Target, a thioredoxin-dependent peroxiredoxin from Phycisphaerae: MATIEVGKKAPAFALHDGTGKERRLKDFLGRPVVLYFYPKDDTSGCTAEACQFRDAQPKFGKTTAVVLGVSPDDVESHRKFAAKHDLNFTLLADPPSSKGVPKVCDLYGVWQEKSMYGRKYMGVVRTTYLIDEAGKVARRWDKVKVPGHAEEVLEAVKEIRRGVPASAR

Starting binder: GPSEEEESRLQRALERFLKRTPREGLKEAIDDEELLRRRLRRAGFKNPDVEDVVQVIENYLAQQ

Computed backbone of the complex, before any changes:
């Protein structure tokens, strides 16, 4: 699947969070949604990214934005990851199907063929979507580098709130 | 990026690591990043992207 273009409607999903509760994209409409995709709970890069979003939650809250993290890890892995690092935002489980495909990661075009020293494998490419309050993709960061990323996303959220013309409402 | 010869060496080192590490050892390594880094250094990797190696291992285990 290709990534979702800016200006397009974000695909619908229903995924369970680390408490086992089902969450749908439509549950968050009316608010900006930061939907970020990462490969694996409790690796150093993914932990650093999650902790940056955790530490920025007071600021995201002031924008009304909701942060949602998605990976192919299951509900129990997310529960443990959140507890270990005191994560204060929602992690959504997209465990692979019987064919080894995490369906929402694939739907958002972040399940891609990768190569390491000529070996091909399918994996999650670290990607962040900013979805506006109407459910349209306002911005996308591809192949994210973790240092400074959460702050960059926060600034983008502030920009979409300031940049909406009164005539566009 | 590495020369063509270095990439071939790393490819062979990766394939040997996957083939020779028992399944339980691979499962352990994807959940213990420091252990994985140590094993990769012994296998001849100087500064591997561990996040990518975890995904390679997960892909490999799913095909077994």
């Amino acid at each position: 699947m290709a990534t979702i273009e800016v200006g397009k409607k974000a695909p619908a999903f229903a995924l369970h969070d680390g408490t086992g509760k089902e969450r749908r994209l439509k549950d968050f409409l009316g608010r900006p949604v930061v939907l970020y995709f990462y490969p694996k709970d409790d690796t150093s890069g993914c932990t650093a990214e999650a902790c940056q979003f955790r530490d920025a939650q007071p600021k995201f809250g002031k924008t009304t934005a909701v942060v949602l993290g998605v990976s192919p890890d299951d509900v129990e892995s997310h529960r443990k990851f959140a507890a270990k690092h005191d994560l204060n935002f929602t992690l959504l489980a997209d465990p692979p199907s019987s064919k080894g495909v995490p369906k929402v990661c694939d739907l958002y075009g972040v399940w891609q063929e990768k190569s390491m020293y000529g070996r091909k494998y399918m994996g999650v490419v670290r990607t962040t979507y900013l979805i506006d309050e109407a459910g349209k993709v306002a911005r996308r960061w591809d192949k994210v580098k973790v240092p400074g990323h959460a702050e960059e996303v926060l600034e983008a959220v502030k920009e979409i709130r300031r940049g909406v013309p009164a005539s566009a409402r | 990026g590495p020369s063509e010869e270095e990439e071939s060496r790393l490819q062979r080192a990766l394939e040997r690591f996957l083939k020779r590490t028992p399944r339980e050892g691979l499962k352990e390594a994807i959940d213990d990043e420091e252990l994985l880094r140590r094993r990769l250094r012994r296998a001849g990797f100087k500064n591997p992207d561990v996040e990518d190696v975890v995904q390679v291992i997960e892909n490999y285990l799913a095909q077994q």

Every structure and binding effect here, however plausible, is computed and has not been measured.

## Mutant 1

Q: What does swapping N to H at position 59, in the binder's fourth helix, do?

A: Predicted binding is improved, and this mutant becomes the incumbent, the best design so far. N59 rests against target Y121, while H59 reaches both Y121 and M122. The flat ring probably covers more of this strand than the amide does.

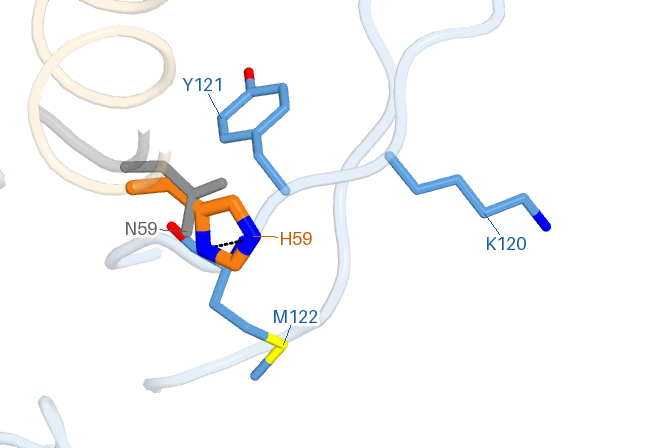
N to H at position 59 beside target K120, Y121 and M122, with the old side chain gray, the new one orange and target residues blue. Throughout, dashed lines are the polar contacts of just the one model drawn; the text goes by what most predictions agree on, which may be fewer bonds.

## Mutant 2

Q: What follows from L to W at position 10, D to S at 31, D to M at 52 and H to Y at 59?

A: The set is predicted to be severely damaging. S31, in the second helix, gives up a salt bridge to target K40. M52 lies against target M116 and Y121 but cannot pair with K114. W10 and Y59 keep their predecessors' partners. Lost charge pairing is a plausible cause, though no swap is isolated.

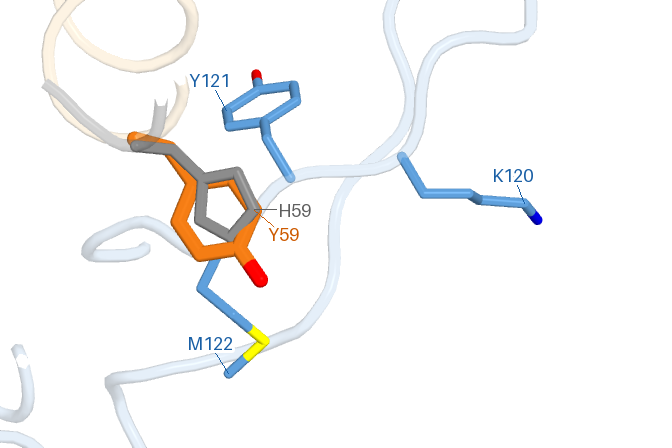
H to Y at position 59, near target K120, Y121 and M122.

## Mutant 3

Q: How does L to H at position 10, in the first helix, fare?

A: The modelled interaction gets weaker. Both side chains touch target Y117, so the contacts alone do not explain it. Leucine may offer that aromatic ring a better nonpolar surface than polar histidine.

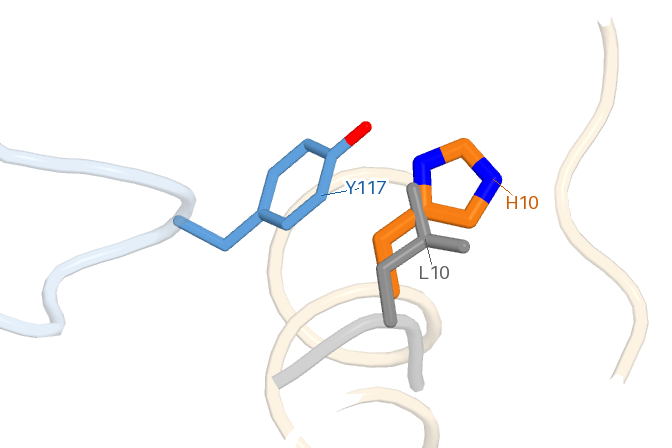
L to H at position 10, next to target Y117.

## Mutant 4

Q: What happens with D to E at position 52, in the fourth helix?

A: Predicted binding is essentially unchanged, so the incumbent keeps D52. Glutamate preserves the salt bridge to target K114 and trades contact with M116 for a hydrogen bond to Y121. Binder E51 also gains hydrogen bonds to target T43 and the C46 backbone. Either acid seems able to serve K114.

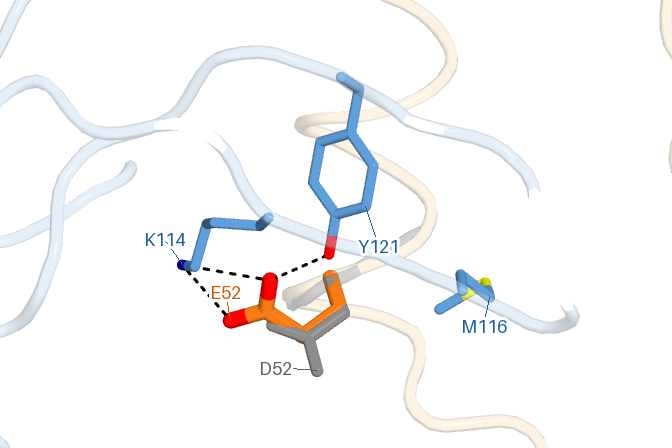
D to E at position 52, among target K114, M116 and Y121.

## Mutant 5

Q: What is the effect of E to D at position 15, in the first helix?

A: The swap is predicted to be tolerated, with no clear gain, and E15 stays. The shorter acid still forms a salt bridge with target R119, perhaps because arginine is long and flexible enough to meet either.

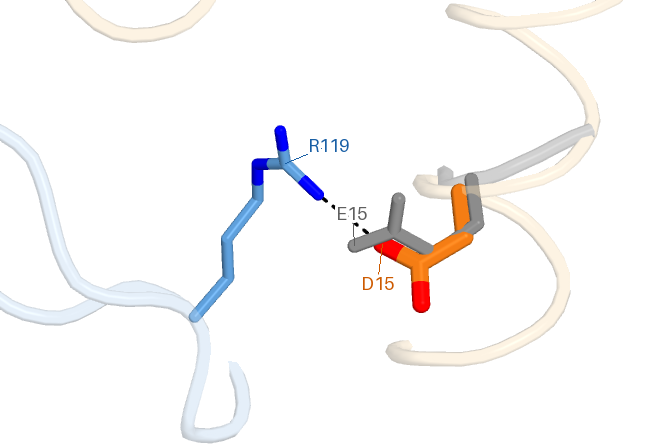
E to D at position 15, facing target R119.

## Mutant 6

Q: How does the complex respond to E to G at position 51, in the fourth helix?

A: The swap is predicted to destabilize it. E51 leans on target P39 and forms a salt bridge with R126, whereas glycine has no side chain to do either. Its flexibility may also loosen the helix.

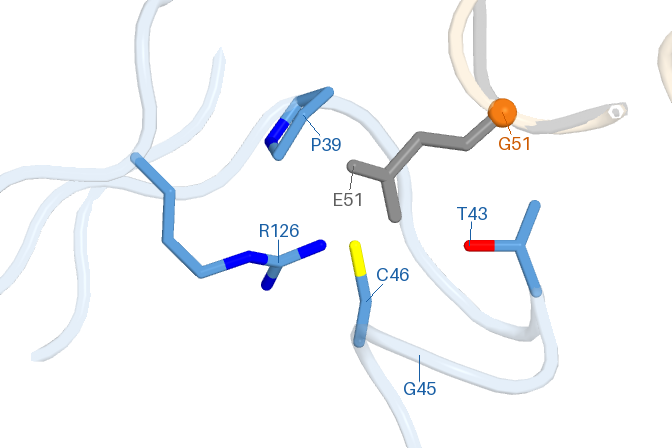
E to G at position 51, with target P39, T43, G45, C46 and R126.

## Mutant 7

Q: What comes of L to R at position 18, in the first helix?

A: Predicted binding is greatly reduced. L18 lies along target R119, but the mutant cannot be placed reliably on the target, so its contacts are unknown. Putting a positive charge beside R119 probably causes repulsion.

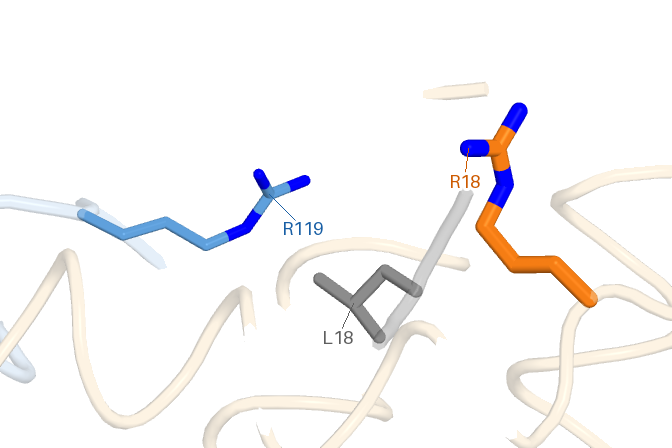
L to R at position 18, overlaid on the incumbent's pose near target R119.

## Mutant 8

Q: What results from L to W at position 10, L to Q at 18, D to E at 52 and Y to Q at 60?

A: The modelled interaction gets much weaker. W10 still meets target Y117, Q18 replaces nonpolar contact with a hydrogen bond to R119, and Q60 loses a faint touch on R119. E52 holds target K114 and engages Y121. Elsewhere, binder E15 loses its salt bridge, and binder L14 and V56 leave target M116. Since E52 alone is tolerated, suspicion falls on the other swaps or the combination.

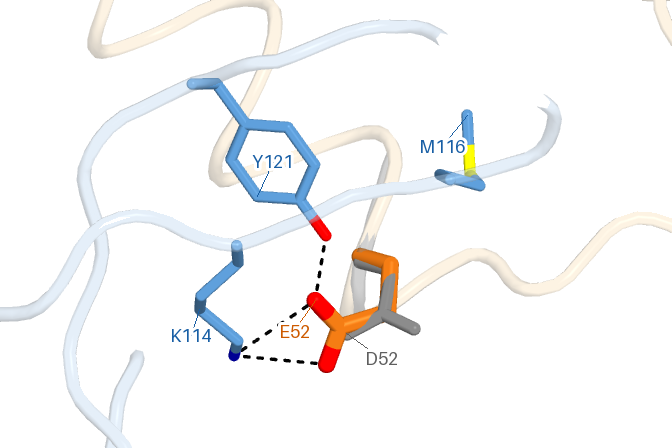
D to E at position 52, with target K114, M116 and Y121.

## Mutant 9

Q: How do E to R at position 7, L to V at 10, E to D at 51 and Y to H at 60 fare together?

A: They are predicted to destabilize the complex greatly. R7 and V10, in the first helix, remain against target Y117. D51 keeps the R126 salt bridge and trades P39 contact for a hydrogen bond to T43, while H60 hydrogen-bonds to target R119. These contacts do not account for the drop, and no single swap can be blamed.

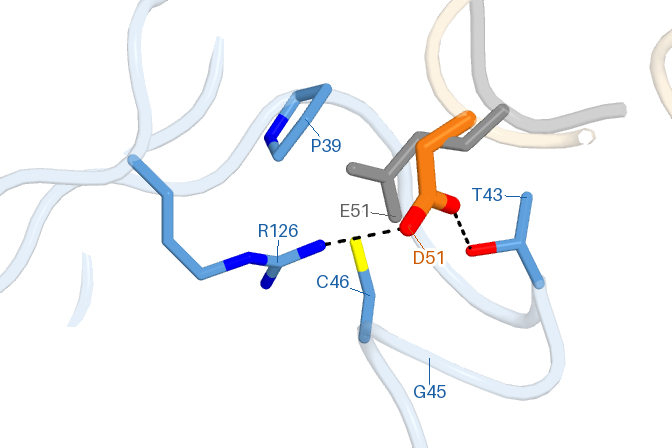
E to D at position 51, near target P39, T43, G45, C46 and R126.

## Mutant 10

Q: What does L to K at position 10 do?

A: It is predicted to be damaging. Lysine still touches target Y117, as leucine does. Taken with the histidine result, this suggests that a polar side chain suits the spot less well, even when contact survives.

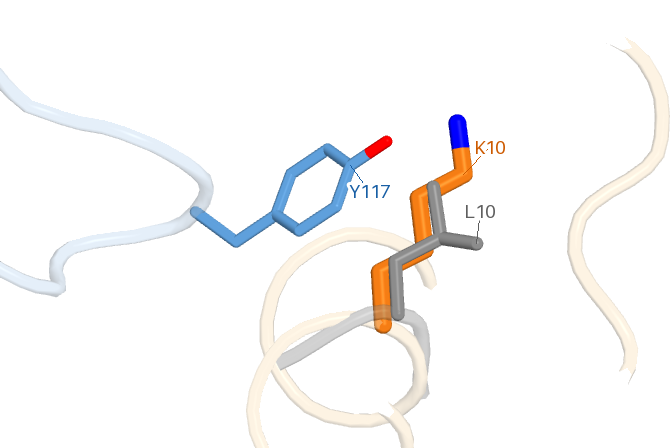
L to K at position 10, beside target Y117.

## Mutant 11

Q: What is the outcome of D to N at position 52?

A: Predicted binding is sharply reduced, and the modelled arrangement is too uncertain to read. Asparagine is nearly aspartate's shape but lacks the charge that pairs with target K114. Because glutamate is tolerated here, the negative charge appears to matter more than the length.

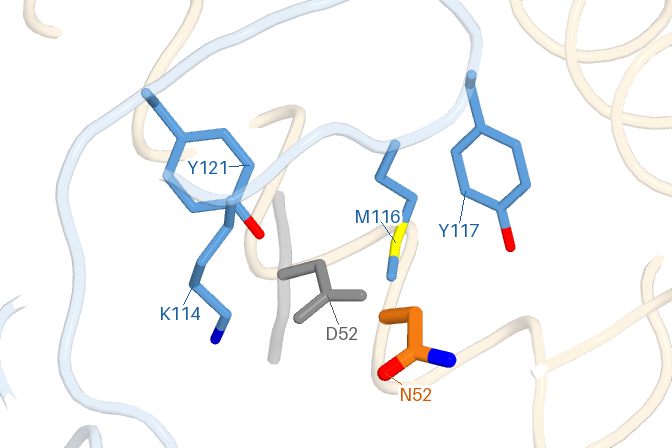
D to N at position 52, with target K114, M116, Y117 and Y121.

## Mutant 12

Q: What follows from Q to L at position 11, D to N at 49, V to I at 54 and A to R at 62?

A: The set is predicted to be advantageous, and all four swaps enter the new incumbent. In the first helix, L11 lies against target R119, where Q11 met Y117. Loop residue N49 only grazes target M116, as D49 did. In the fourth helix, I54 keeps valine's contact with target K40, and R62 reaches G100 and W111, which alanine did not. Broader coverage may explain the gain, but the credit cannot be divided.

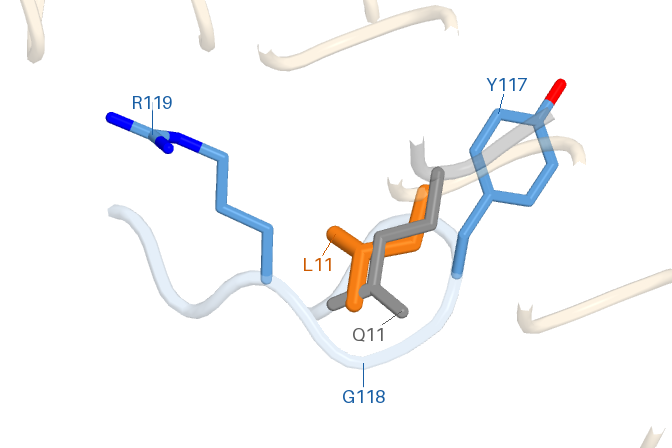
Q to L at position 11, alongside target Y117, G118 and R119.

## Mutant 13

Q: What happens when the first helix takes E to R at position 7, L to F at 10, L to R at 14 and E to R at 15?

A: The modelled interaction becomes far weaker. R7 stays on target Y117, and F10 touches both Y117 and M116. However, R14 abandons those two residues and sits close to the positive R119. R15 loses the salt bridge to R119, and binder L18 loses its contact there too. Charge repulsion is a likely contributor, though the swaps are not separated.

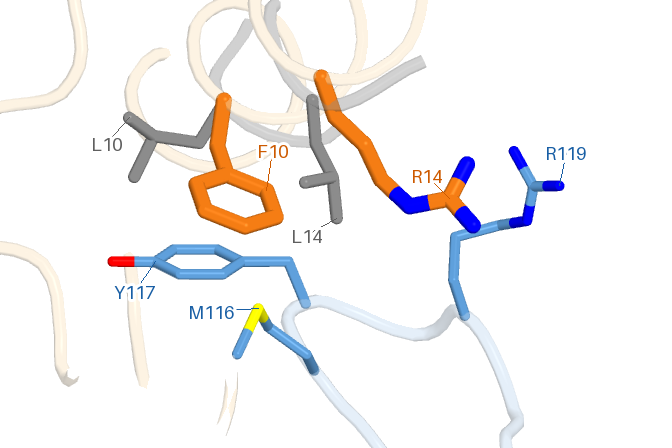
L to R at position 14 and L to F at 10, with target M116, Y117 and R119.

## Mutant 14

Q: What comes of D to M at position 31, N to M at 49, E to R at 51 and H to F at 59?

A: The combination is predicted to be highly damaging, and it yields no dependable model of the complex. It removes the acids that pair with target K40 and R126, and puts a positive charge where R126 had a partner. It also replaces H59, which in the incumbent hydrogen-bonds to the target's M122 backbone. Any of these could contribute.

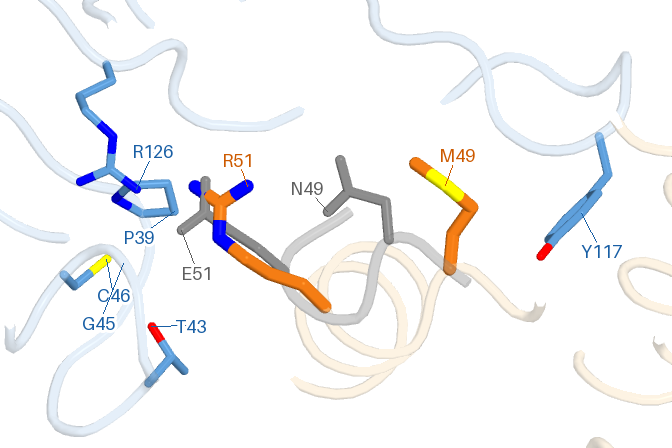
E to R at position 51 and N to M at 49, with target P39, T43, G45, C46, Y117 and R126.

## Mutant 15

Q: How does L to I at position 18 fare?

A: Predicted binding is reduced. I18 fails to keep leucine's contact with target R119, and binder L14 slips off M116 and Y117. New contacts from binder L11 to Y117 and V56 to R119 do not compensate. Isoleucine branches closer to the backbone, so shape seems to count here as well as nonpolar character.

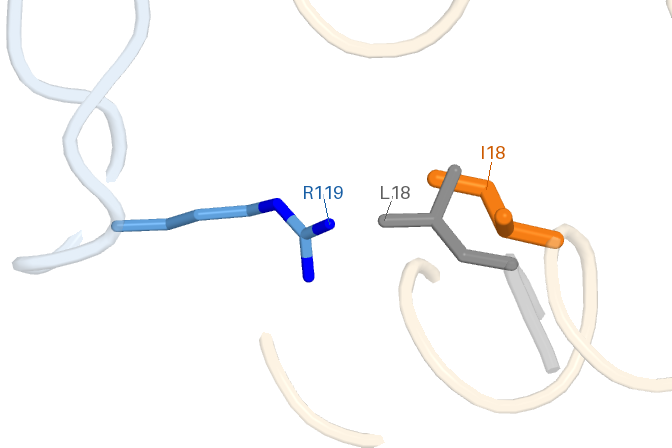
L to I at position 18, near target R119.

## Mutant 16

Q: What is the effect of V to A at position 53, in the fourth helix?

A: The swap is predicted to destabilize the complex severely, leaving the binder's placement uncertain. V53 nestles against target M116. Alanine probably leaves a gap beside that methionine, and may weaken the binder's own core.

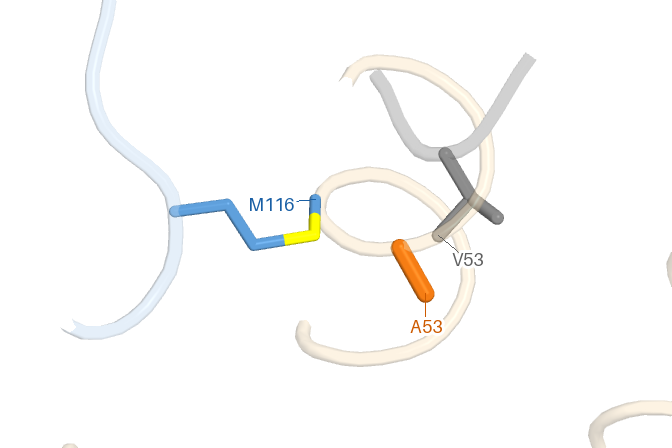
V to A at position 53, superimposed on the incumbent's pose by target M116.

## Mutant 17

Q: What does L to V at position 14, in the first helix, do?

A: The modelled interaction weakens markedly. L14 spans target M116 and Y117, while valine only brushes M116. Binder L18, F45 and D52 also lose contact with R119, Y117 and M116 respectively, despite small gains elsewhere. Leucine's reach appears to seat this whole patch.

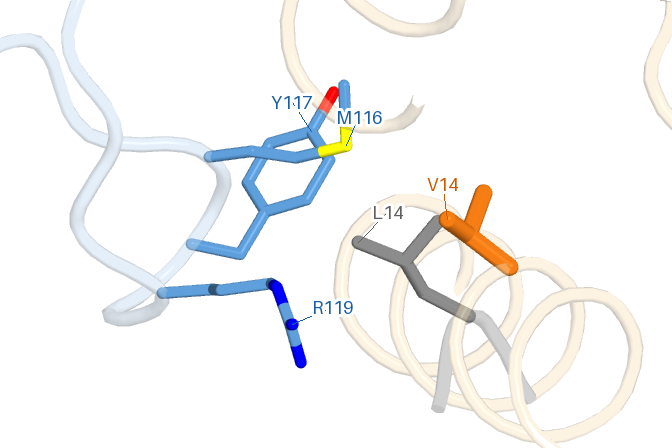
L to V at position 14, with target M116, Y117 and R119.

## Mutant 18

Q: What happens with P to L at position 2, in the binder's opening loop?

A: Predicted binding is about the same, so P2 stays. Leucine reaches target Y117, which proline does not. A contact from a probably mobile chain end may be worth little.

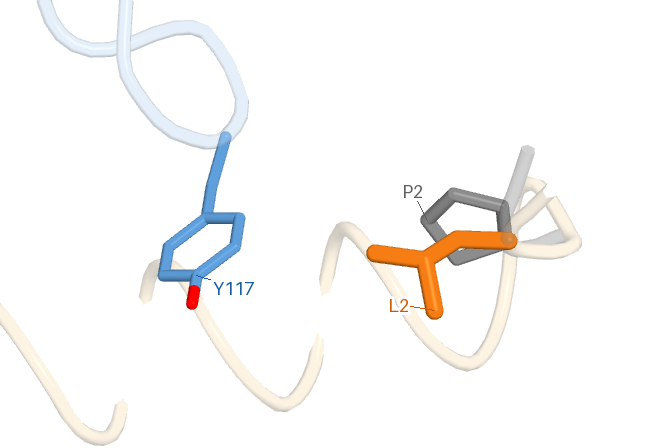
P to L at position 2, near target Y117.

## Mutant 19

Q: How does F to L at position 45, in a binder loop, fare?

A: It is predicted to be tolerated but offers no clear advantage, and F45 stays. Leucine keeps the contact with target Y117, while binder E51 adds hydrogen bonds to T43 and the C46 backbone. An aromatic ring seems unnecessary here.

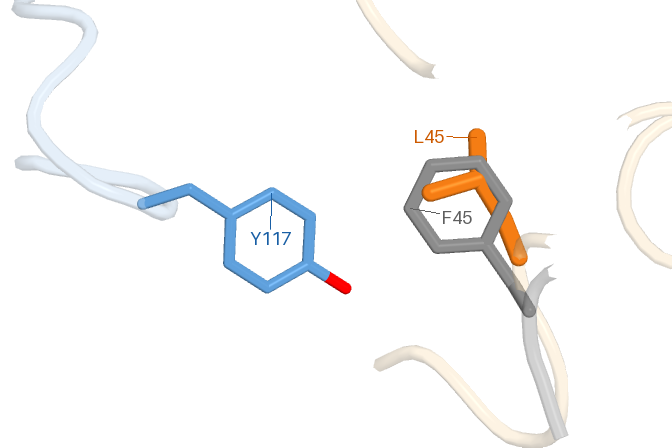
F to L at position 45, beside target Y117.

## What the predictions favor

Mutant 12 is the best overall, with predicted binding far better than the start and a confidently modelled interface. It carries H59 from mutant 1, together with L11, N49, I54 and R62.

Final binder: GPSEEEESRLLRALERFLKRTPREGLKEAIDDEELLRRRLRRAGFKNPNVEDVIQVIEHYLRQQ

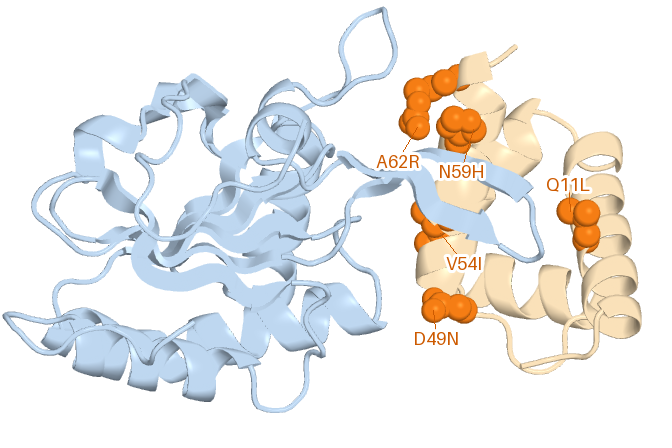
The final complex, with the target pale blue, the binder pale orange and side chains that differ from the start as orange spheres.

The predictions favor well-fitted nonpolar side chains around target M116, Y117 and R119: leucine at binder positions 10, 14 and 18, valine at 53, and phenylalanine or leucine at 45.

They also favor acids facing the target's positive residues. Position 52 needs D or E for K114, position 15 accepts either for R119, and E51 pairs with R126. D31 and E58 pair with K40, though neither is tested alone.

Along the target strand bearing Y121 and M122, histidine is preferred to asparagine at binder position 59. L11, N49, I54 and R62 are supported only as a group. Binder E33, Q55 and V56 also hold the modelled interface but are never varied.

The changes to avoid are removing the charge at 52, stripping the side chain from 51, shrinking 14 or 53, placing polar H or K at 10, using isoleucine at 18, and bringing positive charge close to target R119.